The target is a DUF4145 domain-containing protein from Cyanobacteriota.

Target sequence: MTEPRRRAITALDNDIGQERYKLYKSSFSWIKKSIDDGYYLEAISIVESLITDRLESYLSLLFDKDFSFKTLGELIQAIRSDKLNKTDELLRCLVLNDLDHWRKARNKAAHEMVKIEDGKRVSWEERVKINKTVAEAGLELVRKIDNQIRKLRS

Starting binder: MEEIIEFLSKGLNPEEQEALREIFEEFEERMSKASSGKEREAFFPVLREAFRKMVALAKGEDPDHVFALLRNVVQGLMILFSEFKEERRKRS

Co-folded model of the target and the binder:
């Protein structure tokens, strides 16, 4: 088994992994375009995909183990459970405070789009504003997380 | 396409795998109908429909699972887009 095994694709071991890595370098334009066009939950999905990809890669290398297919919540918990403080201090602050807060906001946005509302409903206009706010906050957050992880890999 | 689906379907149940295939096939169809240079416009409507499918499949209250499924969708759509654009570029 090759290591690190985060899809074991960061090296030259298959073409799909190389294509995915290349595309993630341009993911910020996809997020921006999605927001500009009013696709806010879609933007949120792309943001989460990039964040989780960066965190999985970082954690897999740092701990020499496979973090593939973890949810965002599981990745945050893995960092929270790092009692030996192997993870970078600034990244840990971003993840445990900002990213976890964003995750909860993203949950609220998803729930109101699904409309399980046996109690309260917000207006359509308010739902759009919430989703846009979460998407825009996500774009800024993924920039910070990606930047910090890039510094740690250099 | 089959290599991409096989790679991204690890850990998914059969219903989730079928949904992934349907989503990727829809995306390729829309890209093929798009004018050159407008293939990216197919991405967001397909991702929106994928969101609805994955919410239905999750059957639960766990948004983490829904967005984990959507991550596989996003990854696949981006790979398919890159491959489609490269194929069109080779034909120019």
């Amino acid at each position: 088994m090759t290591e690190p095994r985060r899809r074991a694709i960061t090296a030259l071991d298959n073409d799909i992994g190389q294509e995915r890595y290349k595309l993630y370098k341009s993911s910020f334009s996809w997020i921006k375009k999605s927001i500009d066009d009013g696709y806010y939950l879609e933007a949120i999905s792309i943001v989460e995909s990039l964040i989780t990809d960066r965190l999985e890669s970082y954690l897999s290398l740092l701990f020499d183990k496979d973090f593939s297919f973890k949810t965002l919540g599981e990745l945050i918990q893995a960092i929270r459970s790092d009692k030996l403080n192997k993870t970078d201090e600034l990244l840990r602050c971003l993840v445990l405070n900002d990213l976890d807060h964003w995750r909860k906001a993203r949950n609220k946005a998803a729930h109101e789009m699904v409309k399980i509302e046996d109690g309260k409903r917000v207006s359509w206009e308010e739902r759009v504003k919430i989703n846009k706010t979460v998407a825009e906050a996500g774009l800024e957050l993924v920039r910070k997380i990606d930047n910090q992880i890039r510094k740690l890999r250099s | 396409m089959e290599e991409i689906i096989e790679f991204l379907s690890k850990g998914l149940n059969p219903e989730e795998q079928e949904a992934l295939r349907e989503i990727f096939e829809e995306f390729e169809e829309r890209m093929s109908k798009a004018s050159s240079g407008k293939e990216r416009e197919a991405f967001f409507p397909v991702l929106r429909e994928a969101f609805r499918k994955m919410v239905a499949l999750a059957k639960g209250e766990d948004p983490d699972h829904v967005f984990a499924l959507l991550r596989n969708v996003v990854q696949g759509l981006m790979i398919l887009f890159s491959e489609f654009k490269e194929e069109r570029r080779k034909r120019s």

All structures and effects on binding described here are computer predictions, not measurements.

The first mutant, F43→W/R71→K, is disfavored by the calculation relative to the starting binder, which remains the template, the best design so far and the one being edited. In helix 3, W43 still lies against target W30 but exchanges target I46 for E42. In helix 4, K71 keeps the salt bridge to target E56 and the hydrogen bond to T52, yet no longer packs against T52. Either loss of packing could be responsible.

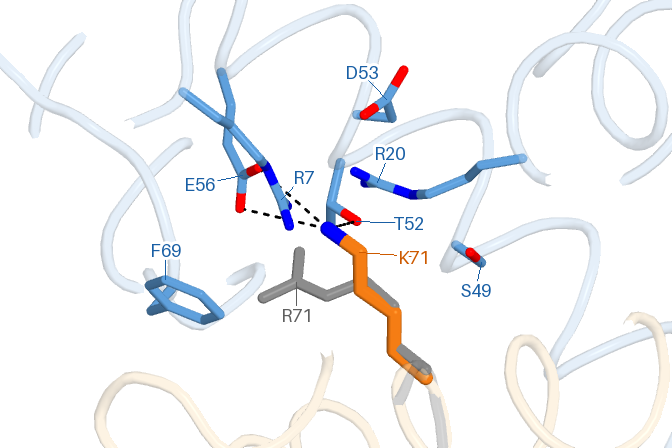
R71→K near target S49, T52 and E56, with the old side chain in gray, the new one in orange and target residues in blue. Each close-up shows one of several predicted models, with close polar atoms joined by dashes; the text goes by what most predictions agree on, which may be fewer bonds.

F51→Q/D64→N/Q75→T/M78→L is predicted to be neutral and is not kept. Binder Q51 gives up target L41 for a hydrogen bond to S45. Removing the charge at binder position 64 costs the salt bridges to target R103 and R106, but relieves a close approach to the like-charged E48 and leaves a hydrogen bond to R106. The shorter T75 and L78 lose target Y24 and L23, respectively. Gains and losses may cancel.

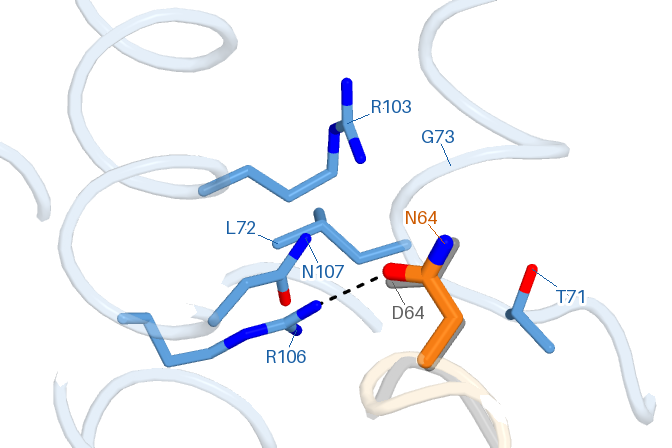
D64→N beside target T71, R103 and R106.

With A68→K, the modelled interface is no better or worse, so the template stands. The alanine only grazes target T71, whereas the lysine lies along F69 and T71 and hydrogen-bonds to the F69 backbone. Contacts with target S45 and Y24 lapse elsewhere, perhaps offsetting this.

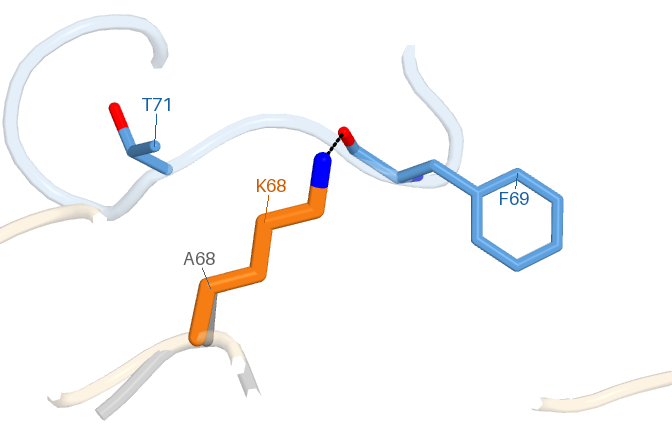
A68→K next to the target loop residues F69 and T71.

F7→Y is favored by the calculation and becomes the template. In helix 1, the phenylalanine packs against target R7, I9 and I16; the tyrosine keeps I9 and otherwise turns to R6 and F69. A hydroxyl may suit this partly polar patch, although no new hydrogen bond appears here to explain the gain.

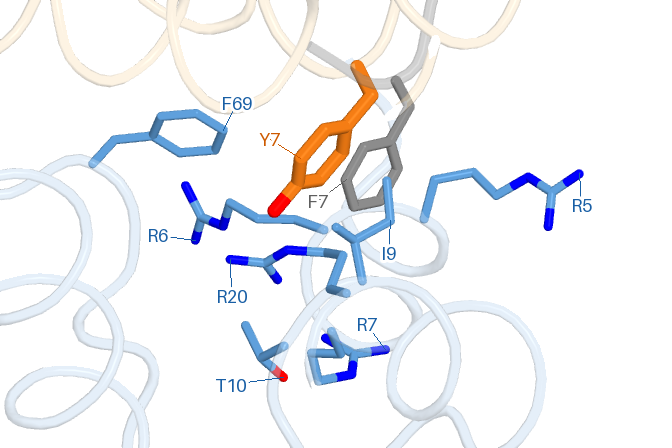
F7→Y among target R6, R7, I9 and F69.

The calculation is indifferent to Y7→E/M78→Q, and neither edit is retained. Binder E7 holds on to target I9 alone, while Q78 trades packing on target L23 for a hydrogen bond to S27. That bond might compensate for the missing ring, but the pair cannot be separated.

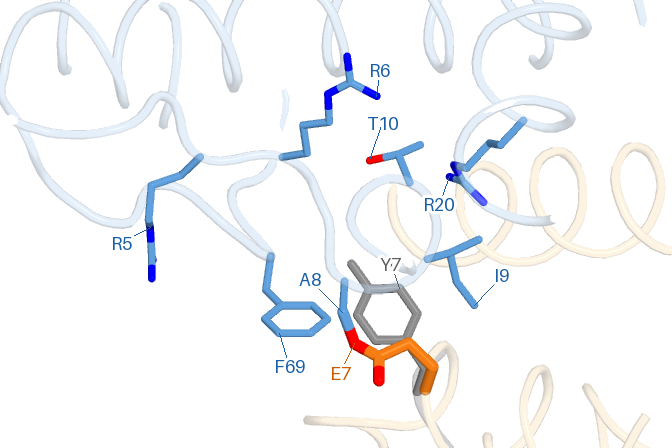
Y7→E with target R6, I9 and F69.

L8→I is predicted to be deleterious and is dropped. Neither side chain makes a lasting contact with the target, though binder V74 loses its packing on target S45. The cause may be indirect: isoleucine branches close to the backbone, which is less comfortable in a helix and could disturb how helix 1 sits.

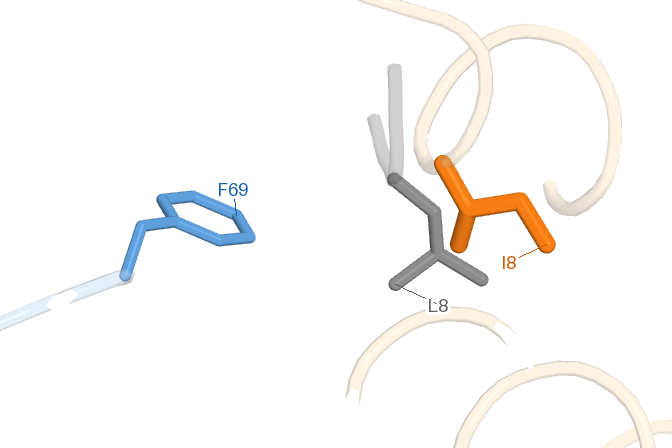
L8→I, with target F69 shown.

N72→I makes no appreciable difference to the modelled interface, and the template keeps its asparagine. Binder position 72 does not steadily engage the target with either residue, so the added hydrophobic surface has no obvious partner. Elsewhere, target S45 passes from binder F67 to F51.

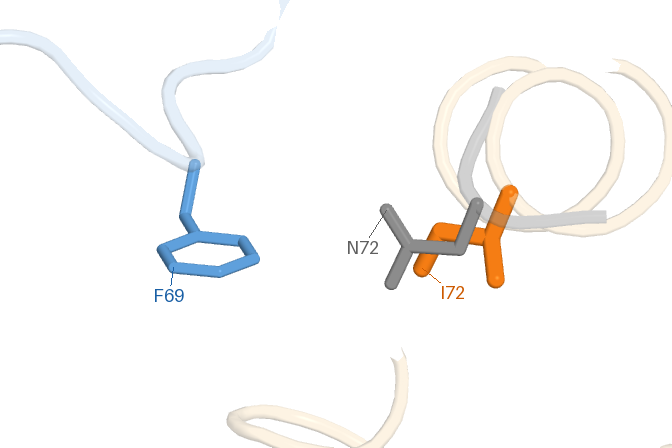
N72→I, with target F69 shown.

For R40→N/N72→S the prediction is neutral, leaving the template unchanged. The long binder R40 rests on target W30, which the short asparagine hardly reaches, and S72 stays clear of the target. A hydrogen bond also forms between binder Y7 and target R20. The arginine seems dispensable in this setting.

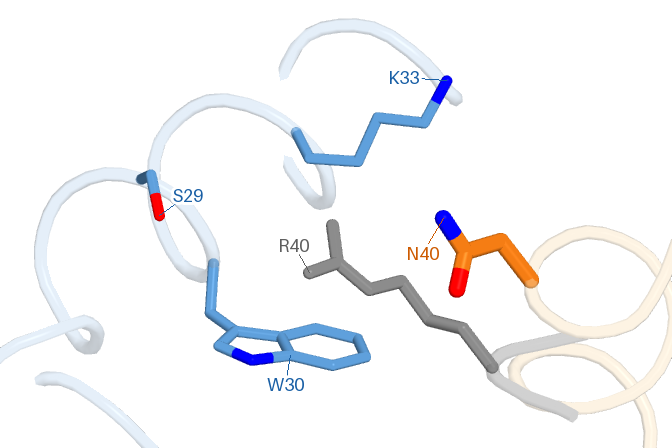
R40→N near target S29, W30 and K33.

With K10→M/F67→E, the modelled interface deteriorates sharply, and the mutant is discarded. No reliable bound arrangement emerges, so only the old contacts can guide us. Binder K10, in a loop, lies against target F69, while F67 nestles among target I44, S45, E48, R106 and A110. Replacing that ring with a carboxylate would remove extensive packing and put negative charge beside E48. This is the likelier cause, though K10→M is not tested alone.

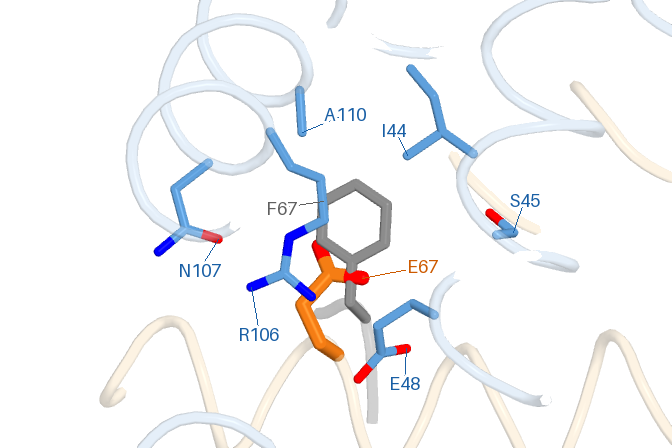
F67→E at the site formed by target I44, S45, E48, R106 and A110.

R40→Q/P63→M/H65→Y/M78→Q is predicted to be beneficial, and all four edits enter the template. Binder Q40 spans target W30 and K33. Where P63 meets only target N107, the longer, flexible methionine also covers A110 and H111. Binder Y65 just brushes target T71. Q78 keeps the methionine's packing on target L23, adds W30 and hydrogen-bonds to S27, an apt use of a long side chain with a polar tip. The broader coverage plausibly explains the gain, but no single edit can be credited; M78→Q has already appeared in a neutral mutant.

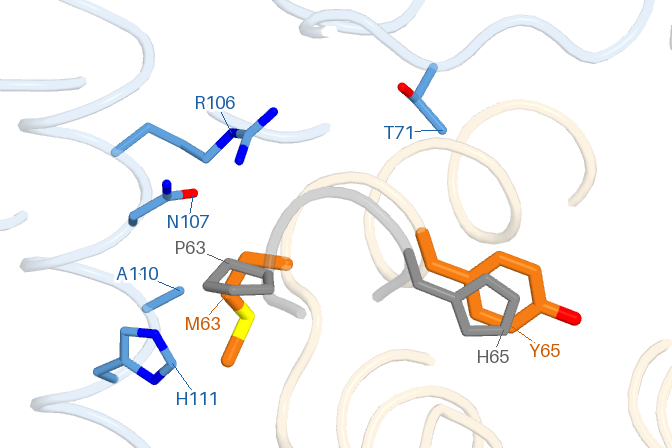
P63→M and H65→Y with target T71, N107, A110 and H111.

Q75→E/I79→V is neither favored nor disfavored, and is left behind. Binder Q75 sits loosely near target R20, S49 and D53, whereas the glutamate forms a salt bridge with target R7. V79 touches target L23 just as the isoleucine does. Meanwhile, the bridge from binder E41 to target K33 disappears, so a new ion pair need not mean a net gain.

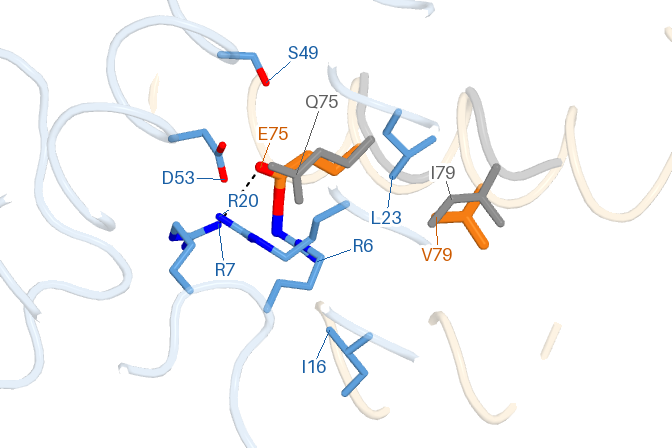
Q75→E and I79→V with target R7, R20, L23, S49 and D53.

The modelled interface improves with L8→Y/Q40→M, which becomes the template. Binder Y8 comes just within reach of target R20, where leucine has no stable contact. M40 has the same partners as the glutamine, target W30 and K33, but its nonpolar chain may better match the indole ring and the hydrocarbon stretch of the lysine. Binder Q75 also gains a hydrogen bond to target D53. These modest changes do not reveal which edit matters more.

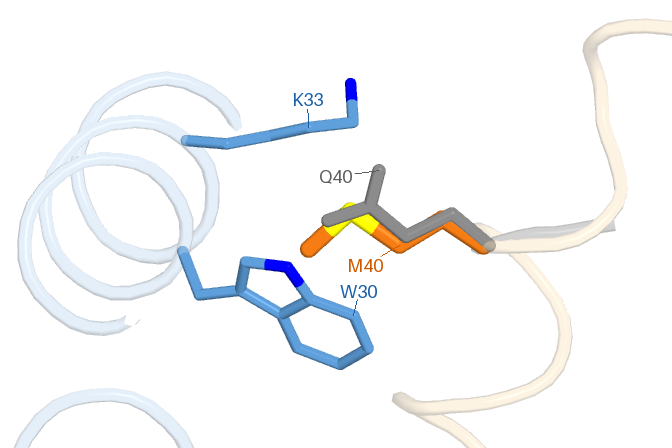
Q40→M against target W30 and K33.

E3→D/F44→Y/L47→M/E61→D comes out neutral in the calculation and is not carried forward. Binder D3 still meets target I16, M47 still meets E42, and D61 remains at the fringe of H111. Binder Y44 keeps target S34 and Y39 and hydrogen-bonds to D37, but lets go of K33 and E42. These conservative substitutions appear to be tolerated together.

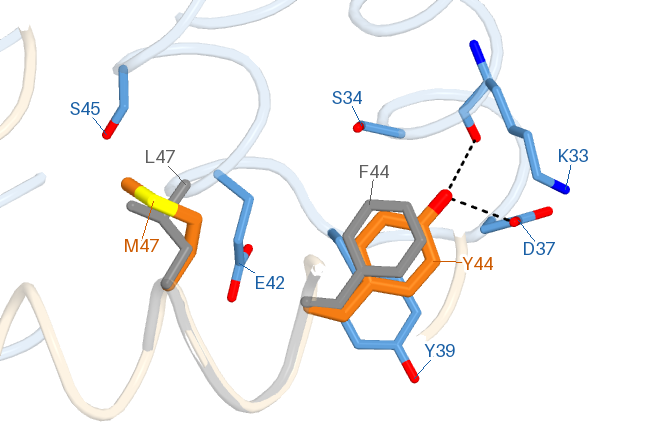
F44→Y and L47→M with target K33, S34, D37, Y39 and E42.

Y7→F/E61→K/Q78→I/F81→E is strongly disfavored, so the template is retained. The binder shifts on the target. Without its hydroxyl, binder F7 loses the hydrogen bonds that Y7 now makes to target T10 and R20, and moves from I16 to F69. K61 makes no persistent contact. I78 packs widely, on target L23, S26, S27, W30 and I46, but cannot hydrogen-bond to S27. E81 hydrogen-bonds to target W30, at the price of placing a charge where an aromatic ring was. The extra packing does not rescue this combination, perhaps because polar anchors and a ring contact are lost together.

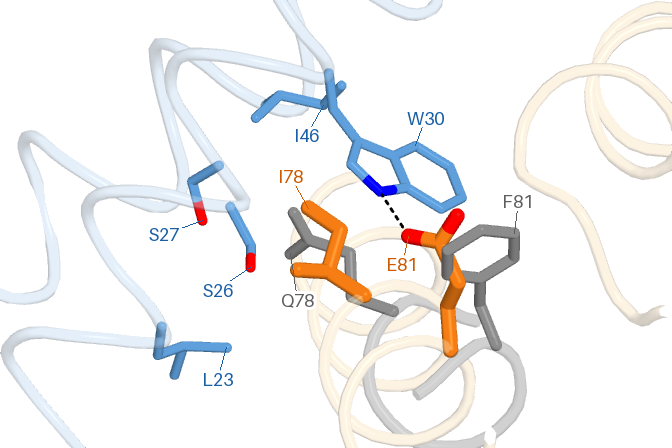
Q78→I and F81→E with target L23, S26, S27, W30 and I46.

Y8→F/E61→K/F67→M/R71→Y is predicted to be severely deleterious and is set aside. The binder cannot be placed on the target with confidence. In the template, binder Y8 and E61 only skim the target, but F67 fills its site, now including target L41, and R71 hydrogen-bonds to target T52 and forms salt bridges with D53 and E56. Methionine lacks the broad ring and tyrosine lacks the positive charge, so these two edits are the natural suspects. However, E61→K also occurs in the preceding mutant and cannot be cleared.

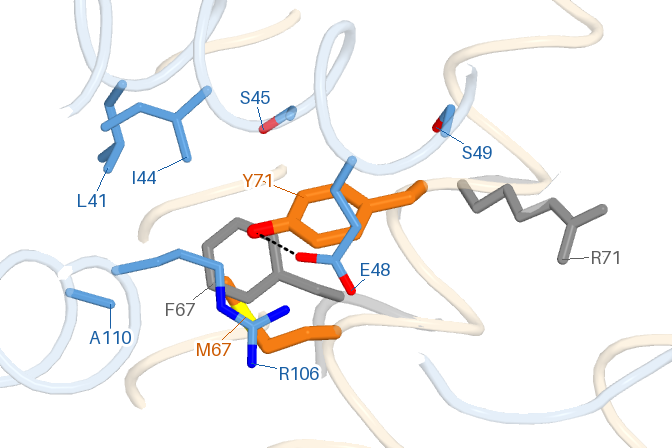
R71→Y and F67→M with target L41, I44, S45, E48, S49, R106 and A110.

The best design overall is the template produced by L8→Y/Q40→M. It differs from the start by F7→Y/L8→Y/R40→M/P63→M/H65→Y/M78→Q, and its modelled interface is far better and confidently predicted.

Its sequence is: MEEIIEYYSKGLNPEEQEALREIFEEFEERMSKASSGKEMEAFFPVLREAFRKMVALAKGEDMDYVFALLRNVVQGLQILFSEFKEERRKRS

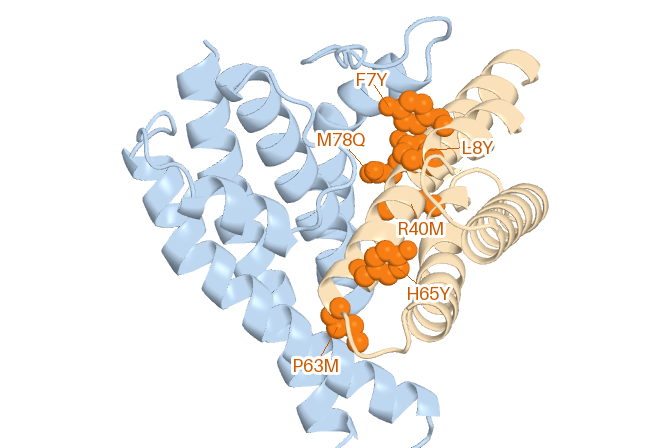
The whole final complex, with the target in pale blue, the binder in pale orange and side chains that differ from the start as orange spheres.

Against this target, the predictions favor an interface carried by binder helices 3 and 4. They favor phenylalanine at binder position 67, in the site around target I44 and A110, and arginine at 71, facing target T52, D53 and E56. Every mutant altering either is disfavored, though each carries other edits too. Around target W30, the best design uses nonpolar M40, F43 and F81, with F44 beside target K33 and Y39, and Q78 combining packing with a hydrogen bond to target S27. Binder M63 extends the coverage to target A110 and H111, while D64 and R48 pair with opposite charges on the target.

In helix 1, tyrosine is preferred to phenylalanine at binder position 7, the only gain traced to a single edit, and isoleucine is best avoided at 8. The predictions also caution, less directly, against acidic replacements for binder F67 or F81 and against lysine at 61. They offer little reward for changing position 72, or for adding a polar contact at 68 or 75 while others are lost.